# Side-chain substitutions in a minibinder against bacterial hemerythrin

Target, bacterial hemerythrin: MKSMDRLVAEHDVIERGLALLDKAVRRIEAGESLPDGFAQWAPEFFRQFADTCHHAKEEDLLFPLMQERGVPGDGGPIGVMLQEHDAGRACVGRMREAGAADPFDGDAFAAAAREFVPLLQQHIFKENQVLFPMATRLFSEADDEELNSRFSRVEEERNLAGMQERYDAEVTRWEGELG

Starting binder: LKREMRRLLDRLFRIFIEAFKEGKFDDEMRKLFSSFWSSSGGNEDRFWRSLKRTIRRLERLLRRLERRKR

Predicted starting complex, target first:
Amino acid sequence: MKSMDRLVAEHDVIERGLALLDKAVRRIEAGESLPDGFAQWAPEFFRQFADTCHHAKEEDLLFPLMQERGVPGDGGPIGVMLQEHDAGRACVGRMREAGAADPFDGDAFAAAAREFVPLLQQHIFKENQVLFPMATRLFSEADDEELNSRFSRVEEERNLAGMQERYDAEVTRWEGELG
Amino acid sequence: LKREMRRLLDRLFRIFIEAFKEGKFDDEMRKLFSSFWSSSGGNEDRFWRSLKRTIRRLERLLRRLERRKR
């Protein structure tokens, strides 16, 4: 199903970013410095790509359609996923604040990242392994086509066309510096 | 192993559709699933075993509700 494959491909980029945060936390805990610009880049990457692009498509388009097709909202899986999105936003906000601090607040950055990484890893796992396969059972070919078209419209309206290629390249550069 | 995971997902899908459609997804079932679904940590194997246990418990609760339907 093209719409679900698209979201999974975005998850792959996000998970590579999470691996970079893990490496950054280990450097901070060891008393080492981060490469210049990383602490400012990472929160913006997650805010823009994971939240503004990816989670918005889930919250505004995917999850409402799943509920319309019979998946429970409150007390079911979708309500928990939305709560996890909110928790993730809070973690990203704390990382952003710490990364912008002068002097750099490495302890606060690391604390927020230690909370964020496992939260989002488990979140993605549940989506990839349970929720998206469930959506695939629920959605027709027409549903998939409409959903994929609306995903593209959201990206265009937010000036996010080519965003995945751009962020893939950025993640690759940081993998070389933190790697 | 993939066949077992697929069967678990099919059972979960059926629980949601039957319970939601019939208005049978009560507070006890919601709490049970939410507790499992909200839990963090563990590896993939632990997740699937926990899902399997949760599905069995939900199926028992759903059967109990079916008996009261009369």

All structures here are computed, and every effect on binding is a prediction drawn from them rather than a measurement.

## Aromatic side chains of the three binder helices

In trial 1, when it comes to F16M, predicted binding gets worse. Phe16, in the binder's first helix, lies against target Pro72, Pro77 and Met134. With methionine, the binder cannot be placed reliably, which suggests that this sequence depends on the ring to bridge the target's loop and helices. Phe16 stays for the next trial.

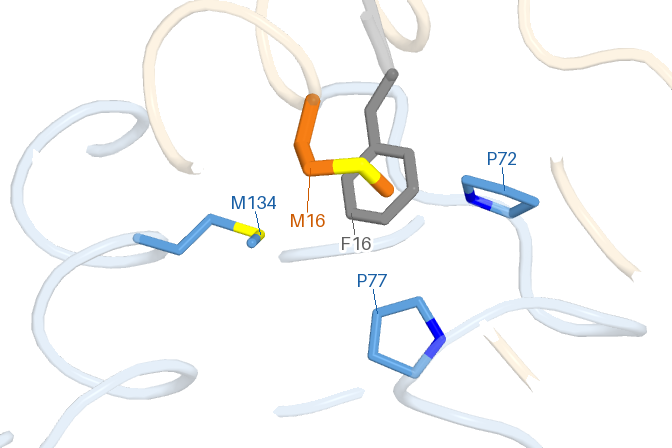
F16M beside target Pro72, Pro77 and Met134, with the old side chain gray, the new one orange and target residues blue. Each close-up shows one of several predicted models, with close polar atoms joined by dashes; the description keeps to bonds found in a majority of the models.

For trial 2, W37F, the prediction is a large setback. Trp37, in the second helix, contacts target Pro77, Val80, Met81, Lys126 and Val130. It hydrogen-bonds to the Pro77 backbone and has a backbone hydrogen bond with Lys126. Phenylalanine is smaller and lacks the indole NH, either of which could explain why no dependable complex emerges. Tryptophan is retained.

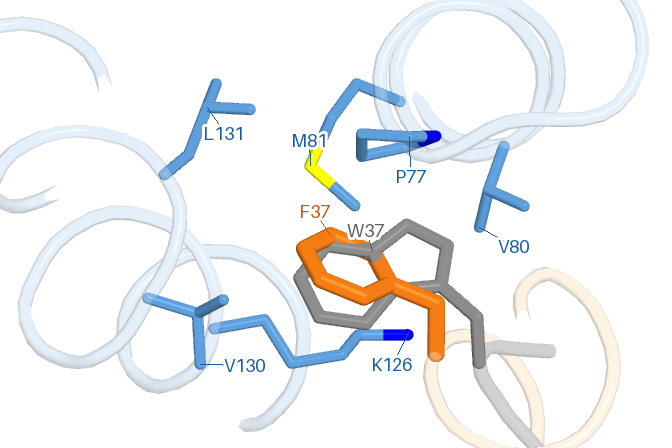
W37F among target Pro77, Val80, Met81, Lys126, Val130 and Leu131.

W48M, in trial 3, is predicted to impair binding severely. Trp48, in the third helix, rests against target Gln129, and the methionine variant has no well-defined position on the target. So limited a contact hardly explains the loss, although the ring may also support the binder's fold. The mutation is dropped.

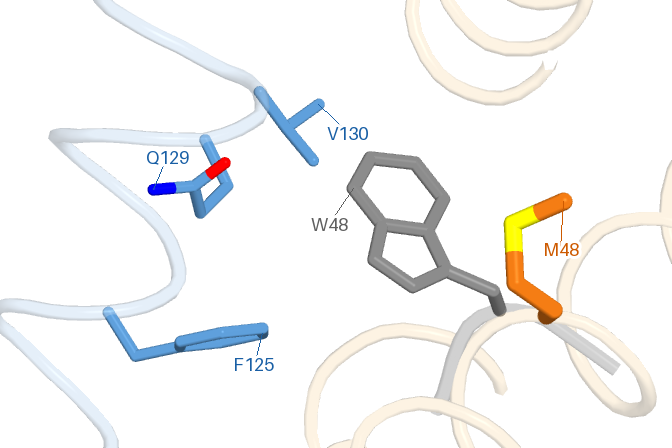
W48M near target Phe125, Gln129 and Val130, with the variant superposed on the parent's pose.

## The first helix and the target surface from Val130 to Leu138

For L9Y, in trial 4, the model expects binding to fall sharply. Binder Leu9 meets the nonpolar side chains of target Val130 and Pro133. Tyrosine leaves the binding mode uncertain, perhaps because a long, rigid ring with a polar tip fits this patch poorly. Leucine remains.

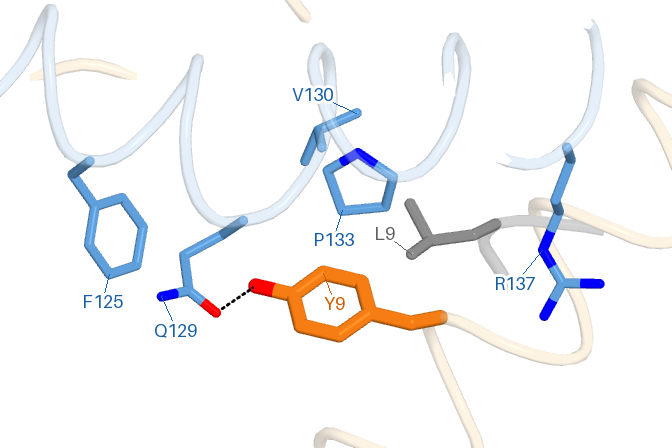
L9Y near target Phe125, Gln129, Val130, Pro133 and Arg137.

With F13T, in trial 5, the binder ranks above the parent sequence in predicted binding. Threonine keeps the contact that Phe13 makes with target Leu138, while binder Leu9 gains target Arg137 and binder Ile17 gains Leu138. The smaller side chain may let neighboring residues of the helix settle against the target. F13T becomes part of the parent sequence.

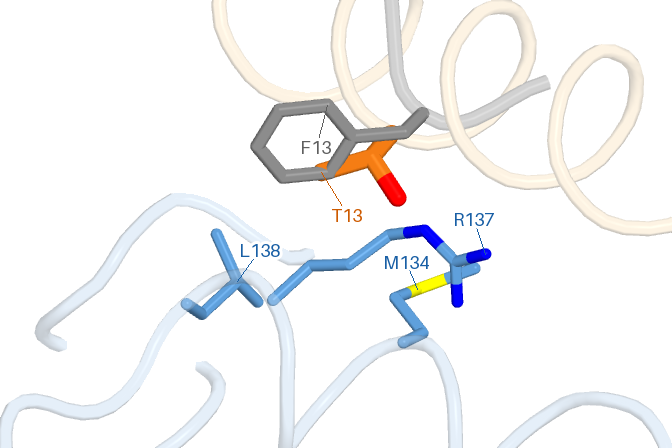
F13T beside target Met134, Arg137 and Leu138.

## The interface margins near target Gly70, Phe125 and Gly75

In trial 6, the modeled interaction of the F20I variant roughly keeps the strength of the parent sequence. Phe20, late in the first helix, touches target Gly70 and Pro72, whereas isoleucine touches Gly70, Val71 and Leu138. Binder Leu9 loses target Val130, Pro133 and Arg137, but binder Leu1, Phe16 and Ile17 gain Phe125, Val71 and Arg137, respectively. These exchanges seem to balance, and Phe20 is kept.

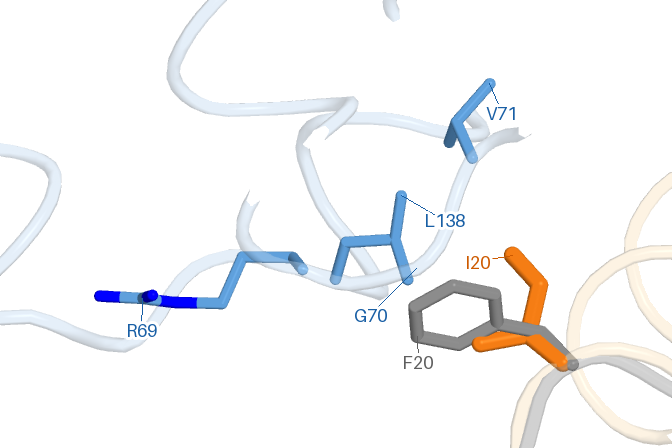
F20I near target Arg69, Gly70, Val71 and Leu138, with the parent superposed on the new pose.

As for E44Q, in trial 7, predicted binding gets worse. Either side chain at this third-helix position lies against target Phe125. Elsewhere, binder Leu9 trades its partners for Gln129, Ile17 reaches Arg137, and binder Arg14 approaches the likewise positive Arg137. Removing a negative charge may be unfavorable for this arginine-rich binder, but the local contact offers no explanation. Glu44 stays.

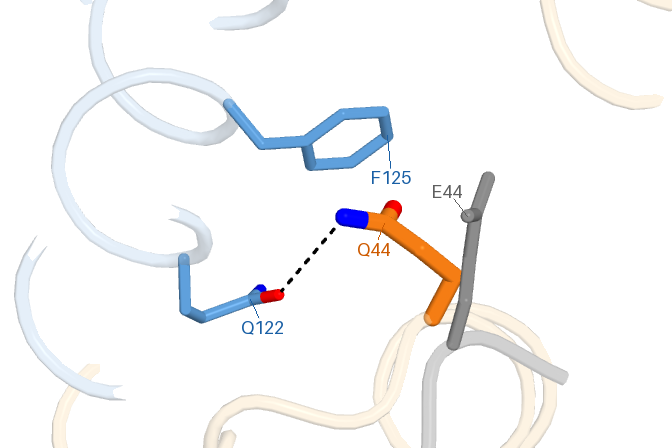
E44Q beside target Gln122 and Phe125, with the parent superposed on the new pose.

The predicted result of trial 8, S34K, is a setback. Ser34, in the second helix, hydrogen-bonds to the backbone of target Gly75, whereas lysine finds no lasting partner. The first helix changes its contacts as in trial 7. A short hydroxyl side chain plausibly suits this close approach to the target loop better than a long, charged one, and serine is retained.

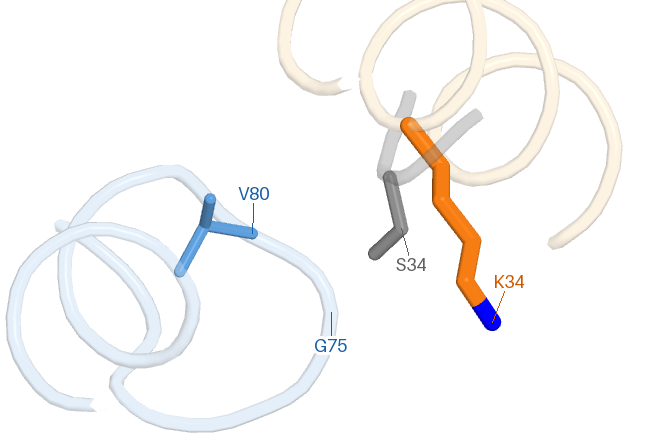
S34K near target Gly75 and Val80.

## The leucines of the first helix

L12Y, in trial 9, is expected to impair binding greatly. Binder Leu12 makes a nonpolar contact with target Met134, and with tyrosine the model cannot settle on an arrangement of the two proteins. Either the ring or its hydroxyl could be responsible. The parent sequence is unchanged.

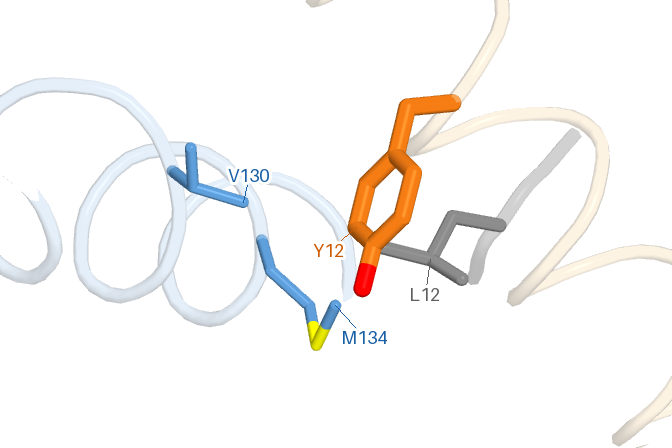
L12Y beside target Val130 and Met134.

For L12F, in trial 10, the model expects binding to fall steeply. Replacing the leucine next to target Met134 again yields no trustworthy complex. Because phenylalanine has no hydroxyl, the two trials together point to aromatic bulk or shape as the difficulty. Leu12 is kept.

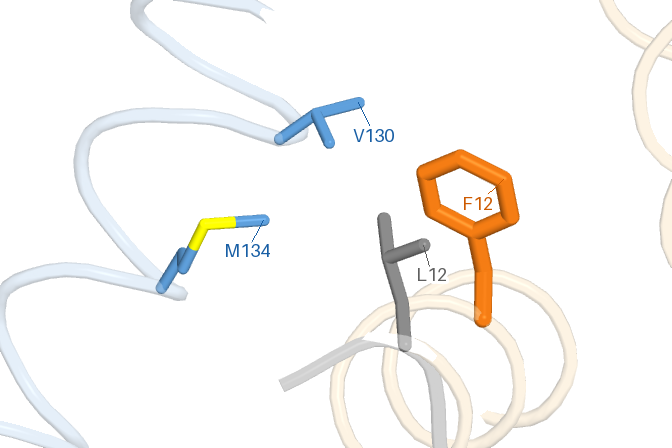
L12F beside target Val130 and Met134.

With L9Y, now combined with Thr13 in trial 11, the binder is predicted to rank far below the parent sequence. Leu9 here contacts target Val130, Pro133 and Arg137, but tyrosine retains only Pro133. The ring appears ill suited to this surface whichever of the two residues occupies binder position 13, and it is again discarded.

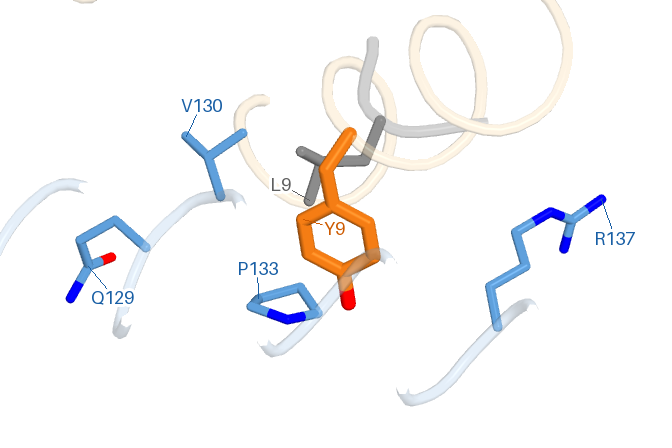
L9Y near target Gln129, Val130, Pro133 and Arg137.

## The second helix beside target Val80

In trial 12, the S38L variant is predicted to lose much of the strength of the parent sequence. Binder Ser38 only grazes target Val80, while leucine makes fuller contact. Binder Ile17 and Phe20 also gain Arg137 and Val71, but Leu9 loses Pro133 and Arg137, Leu12 loses Met134, and Arg14 nears the like charge of Arg137. Added bulk may unseat the first helix, outweighing the local hydrophobic gain. Serine remains.

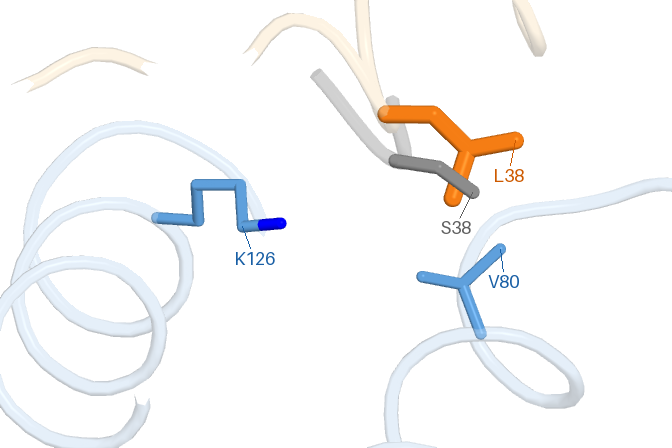
S38L near target Val80 and Lys126.

When it comes to W37Q, in trial 13, predicted binding gets much worse. Glutamine can donate a hydrogen bond, but it lacks the broad nonpolar face that Trp37 presents to target Pro77, Val80, Met81 and Val130. No reliable binding mode is found, suggesting that a donor alone is insufficient. Trp37 stays.

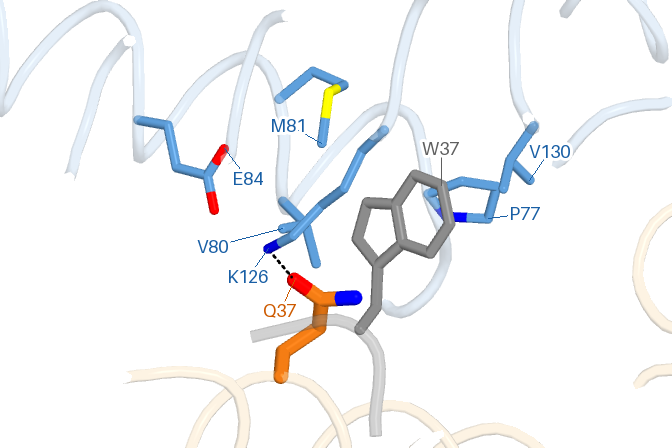
W37Q among target Pro77, Val80, Met81, Glu84, Lys126 and Val130.

## The first helix opposite target Met134

For trial 14, F16M in the Thr13 background, the prediction is an improvement. Methionine gives up the ring's contacts with target Pro72 and Pro77 and only brushes Met134. Binder Leu9 moves from Pro133 and Arg137 to Gln129, Leu12 moves from Met134 to Val130, and Arg14 approaches Arg137. These contacts do not clearly explain the gain. The contrast with trial 1 does indicate dependence on position 13, one helical turn away, where threonine may permit a fit that phenylalanine prevents. F16M is carried forward.

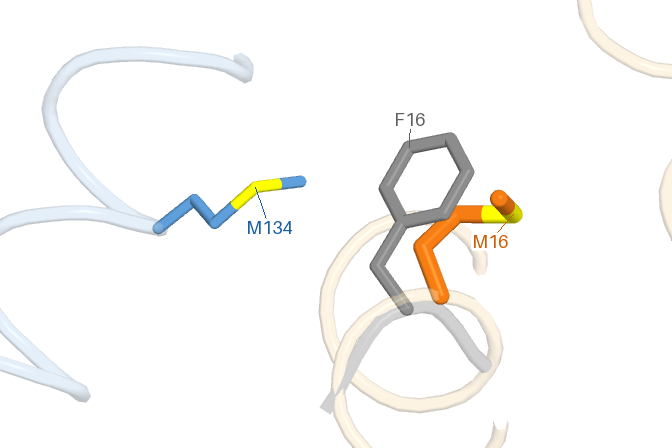
F16M beside target Met134, with the parent superposed on the new pose.

I17V, in trial 15, is predicted to improve binding. Binder Ile17 now touches target Met134 and Arg137. Valine keeps both and adds Leu138, which binder Lys21 also reaches. Removing one carbon while preserving the branched, nonpolar character may allow a closer fit at this end of the helix. I17V joins the parent sequence.

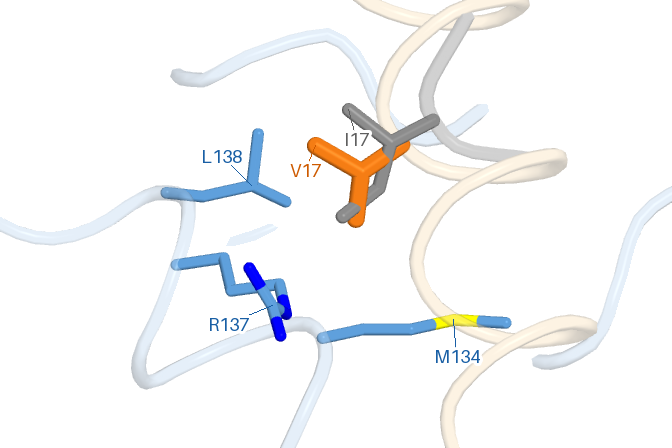
I17V beside target Met134, Arg137 and Leu138.

## Nonpolar contacts with the target loop and the Phe125 helix

For F25E, in trial 16, the model expects binding to fall sharply. Phe25, in the loop after the binder's first helix, covers target Pro72, Gly75 and Gly76. Glutamate makes no persistent contact, and the binder shifts. Binder Leu9 returns from Gln129 to Val130 and Pro133, and Arg6 forms a backbone hydrogen bond with Arg137, while Leu1 and Leu12 lose Phe125 and Val130. A flat ring presumably suits the proline and glycine surface better than a carboxylate, and Phe25 is retained.

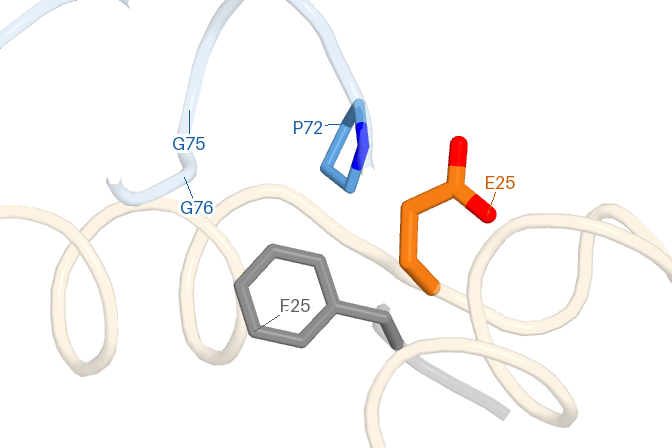
F25E near target Pro72, Gly75 and Gly76.

With L9S, in trial 17, the binder is expected to rank far below the parent sequence. Serine replaces the packing of Leu9 against target Phe125 and Gln129 with a hydrogen bond to the Gln129 backbone. Binder Glu44 and Trp48 regain Phe125 and Gln129, and Thr13 moves from Pro133 to Arg137, but Leu1 loses Phe125 and Val17 loses Met134. Together with the tyrosine trials, this suggests a need for a medium-sized nonpolar side chain. Leu9 stays.

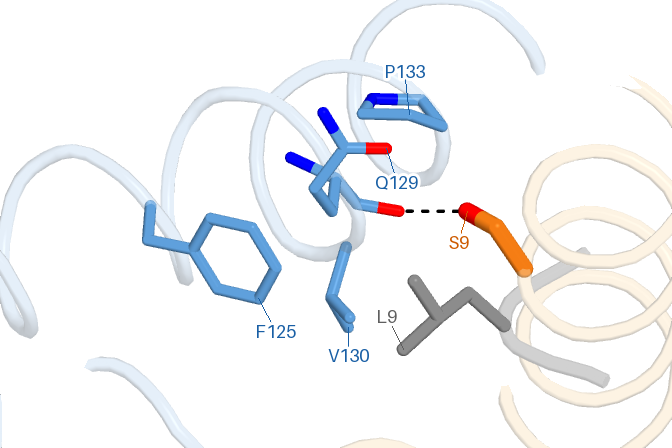
L9S near target Phe125, Gln129, Val130 and Pro133.

In trial 18, the modeled interaction of the W37I variant is far weaker than that of the parent sequence. Isoleucine keeps target Val80, Lys126 and Val130, including the backbone hydrogen bond with Lys126. It loses Pro77, Met81 and Leu131, along with the hydrogen bond to Pro77, and contacts along the binder's first helix rearrange. Given the phenylalanine and glutamine results, this site seems to require the combined size and hydrogen bonding of tryptophan, which is kept.

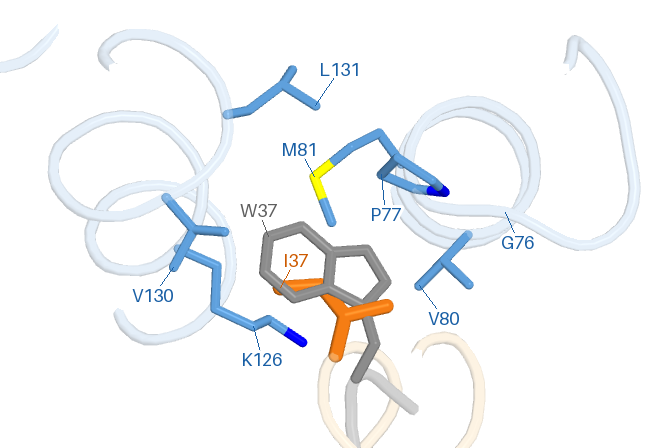
W37I among target Gly76, Pro77, Val80, Met81, Lys126, Val130 and Leu131.

## The resulting design and the target's preferences

The best design overall is F13T+F16M+I17V. It is predicted to bind far better than the starting binder, and its interface is modeled with confidence.

Final binder: LKREMRRLLDRLTRIMVEAFKEGKFDDEMRKLFSSFWSSSGGNEDRFWRSLKRTIRRLERLLRRLERRKR

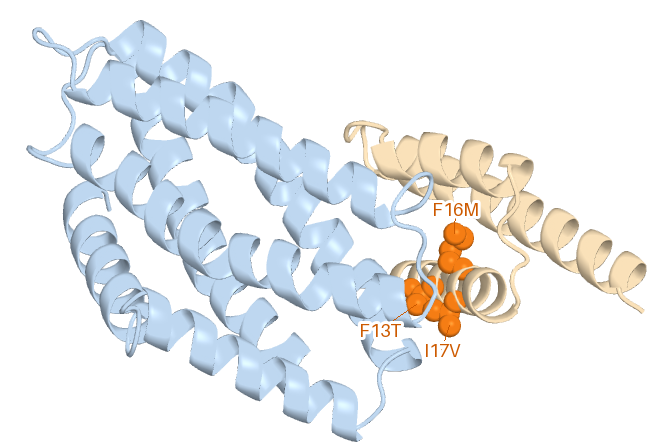
The final complex, with the target pale blue, the binder pale orange and the side chains that differ from the start as orange spheres.

The predictions favor tryptophan at binder position 37, filling the site formed by target Pro77, Val80, Met81, Lys126, Val130 and Leu131 and hydrogen-bonding to the Pro77 backbone. They also favor phenylalanine at 25 over the target's Pro72, Gly75 and Gly76 loop, and leucines at 9 and 12 against Phe125, Gln129 and Val130. Binder Phe33 and the salt bridge from binder Asp10 to target Arg137 persist, although neither is tested.

Opposite target Pro133, Met134, Arg137 and Leu138, the predicted preference is for less bulk: threonine at 13, valine at 17 and, once Thr13 is present, methionine at 16. Position 20 tolerates phenylalanine or isoleucine in the background tested. Ser34, Ser38, Glu44 and Trp48 are each favored over the one alternative tried, despite making no notable target contact in the final model.

The predictions argue against aromatic rings at 9 or 12, serine at 9, a negative charge at 25, lysine at 34, leucine at 38 and smaller substitutes for Trp37.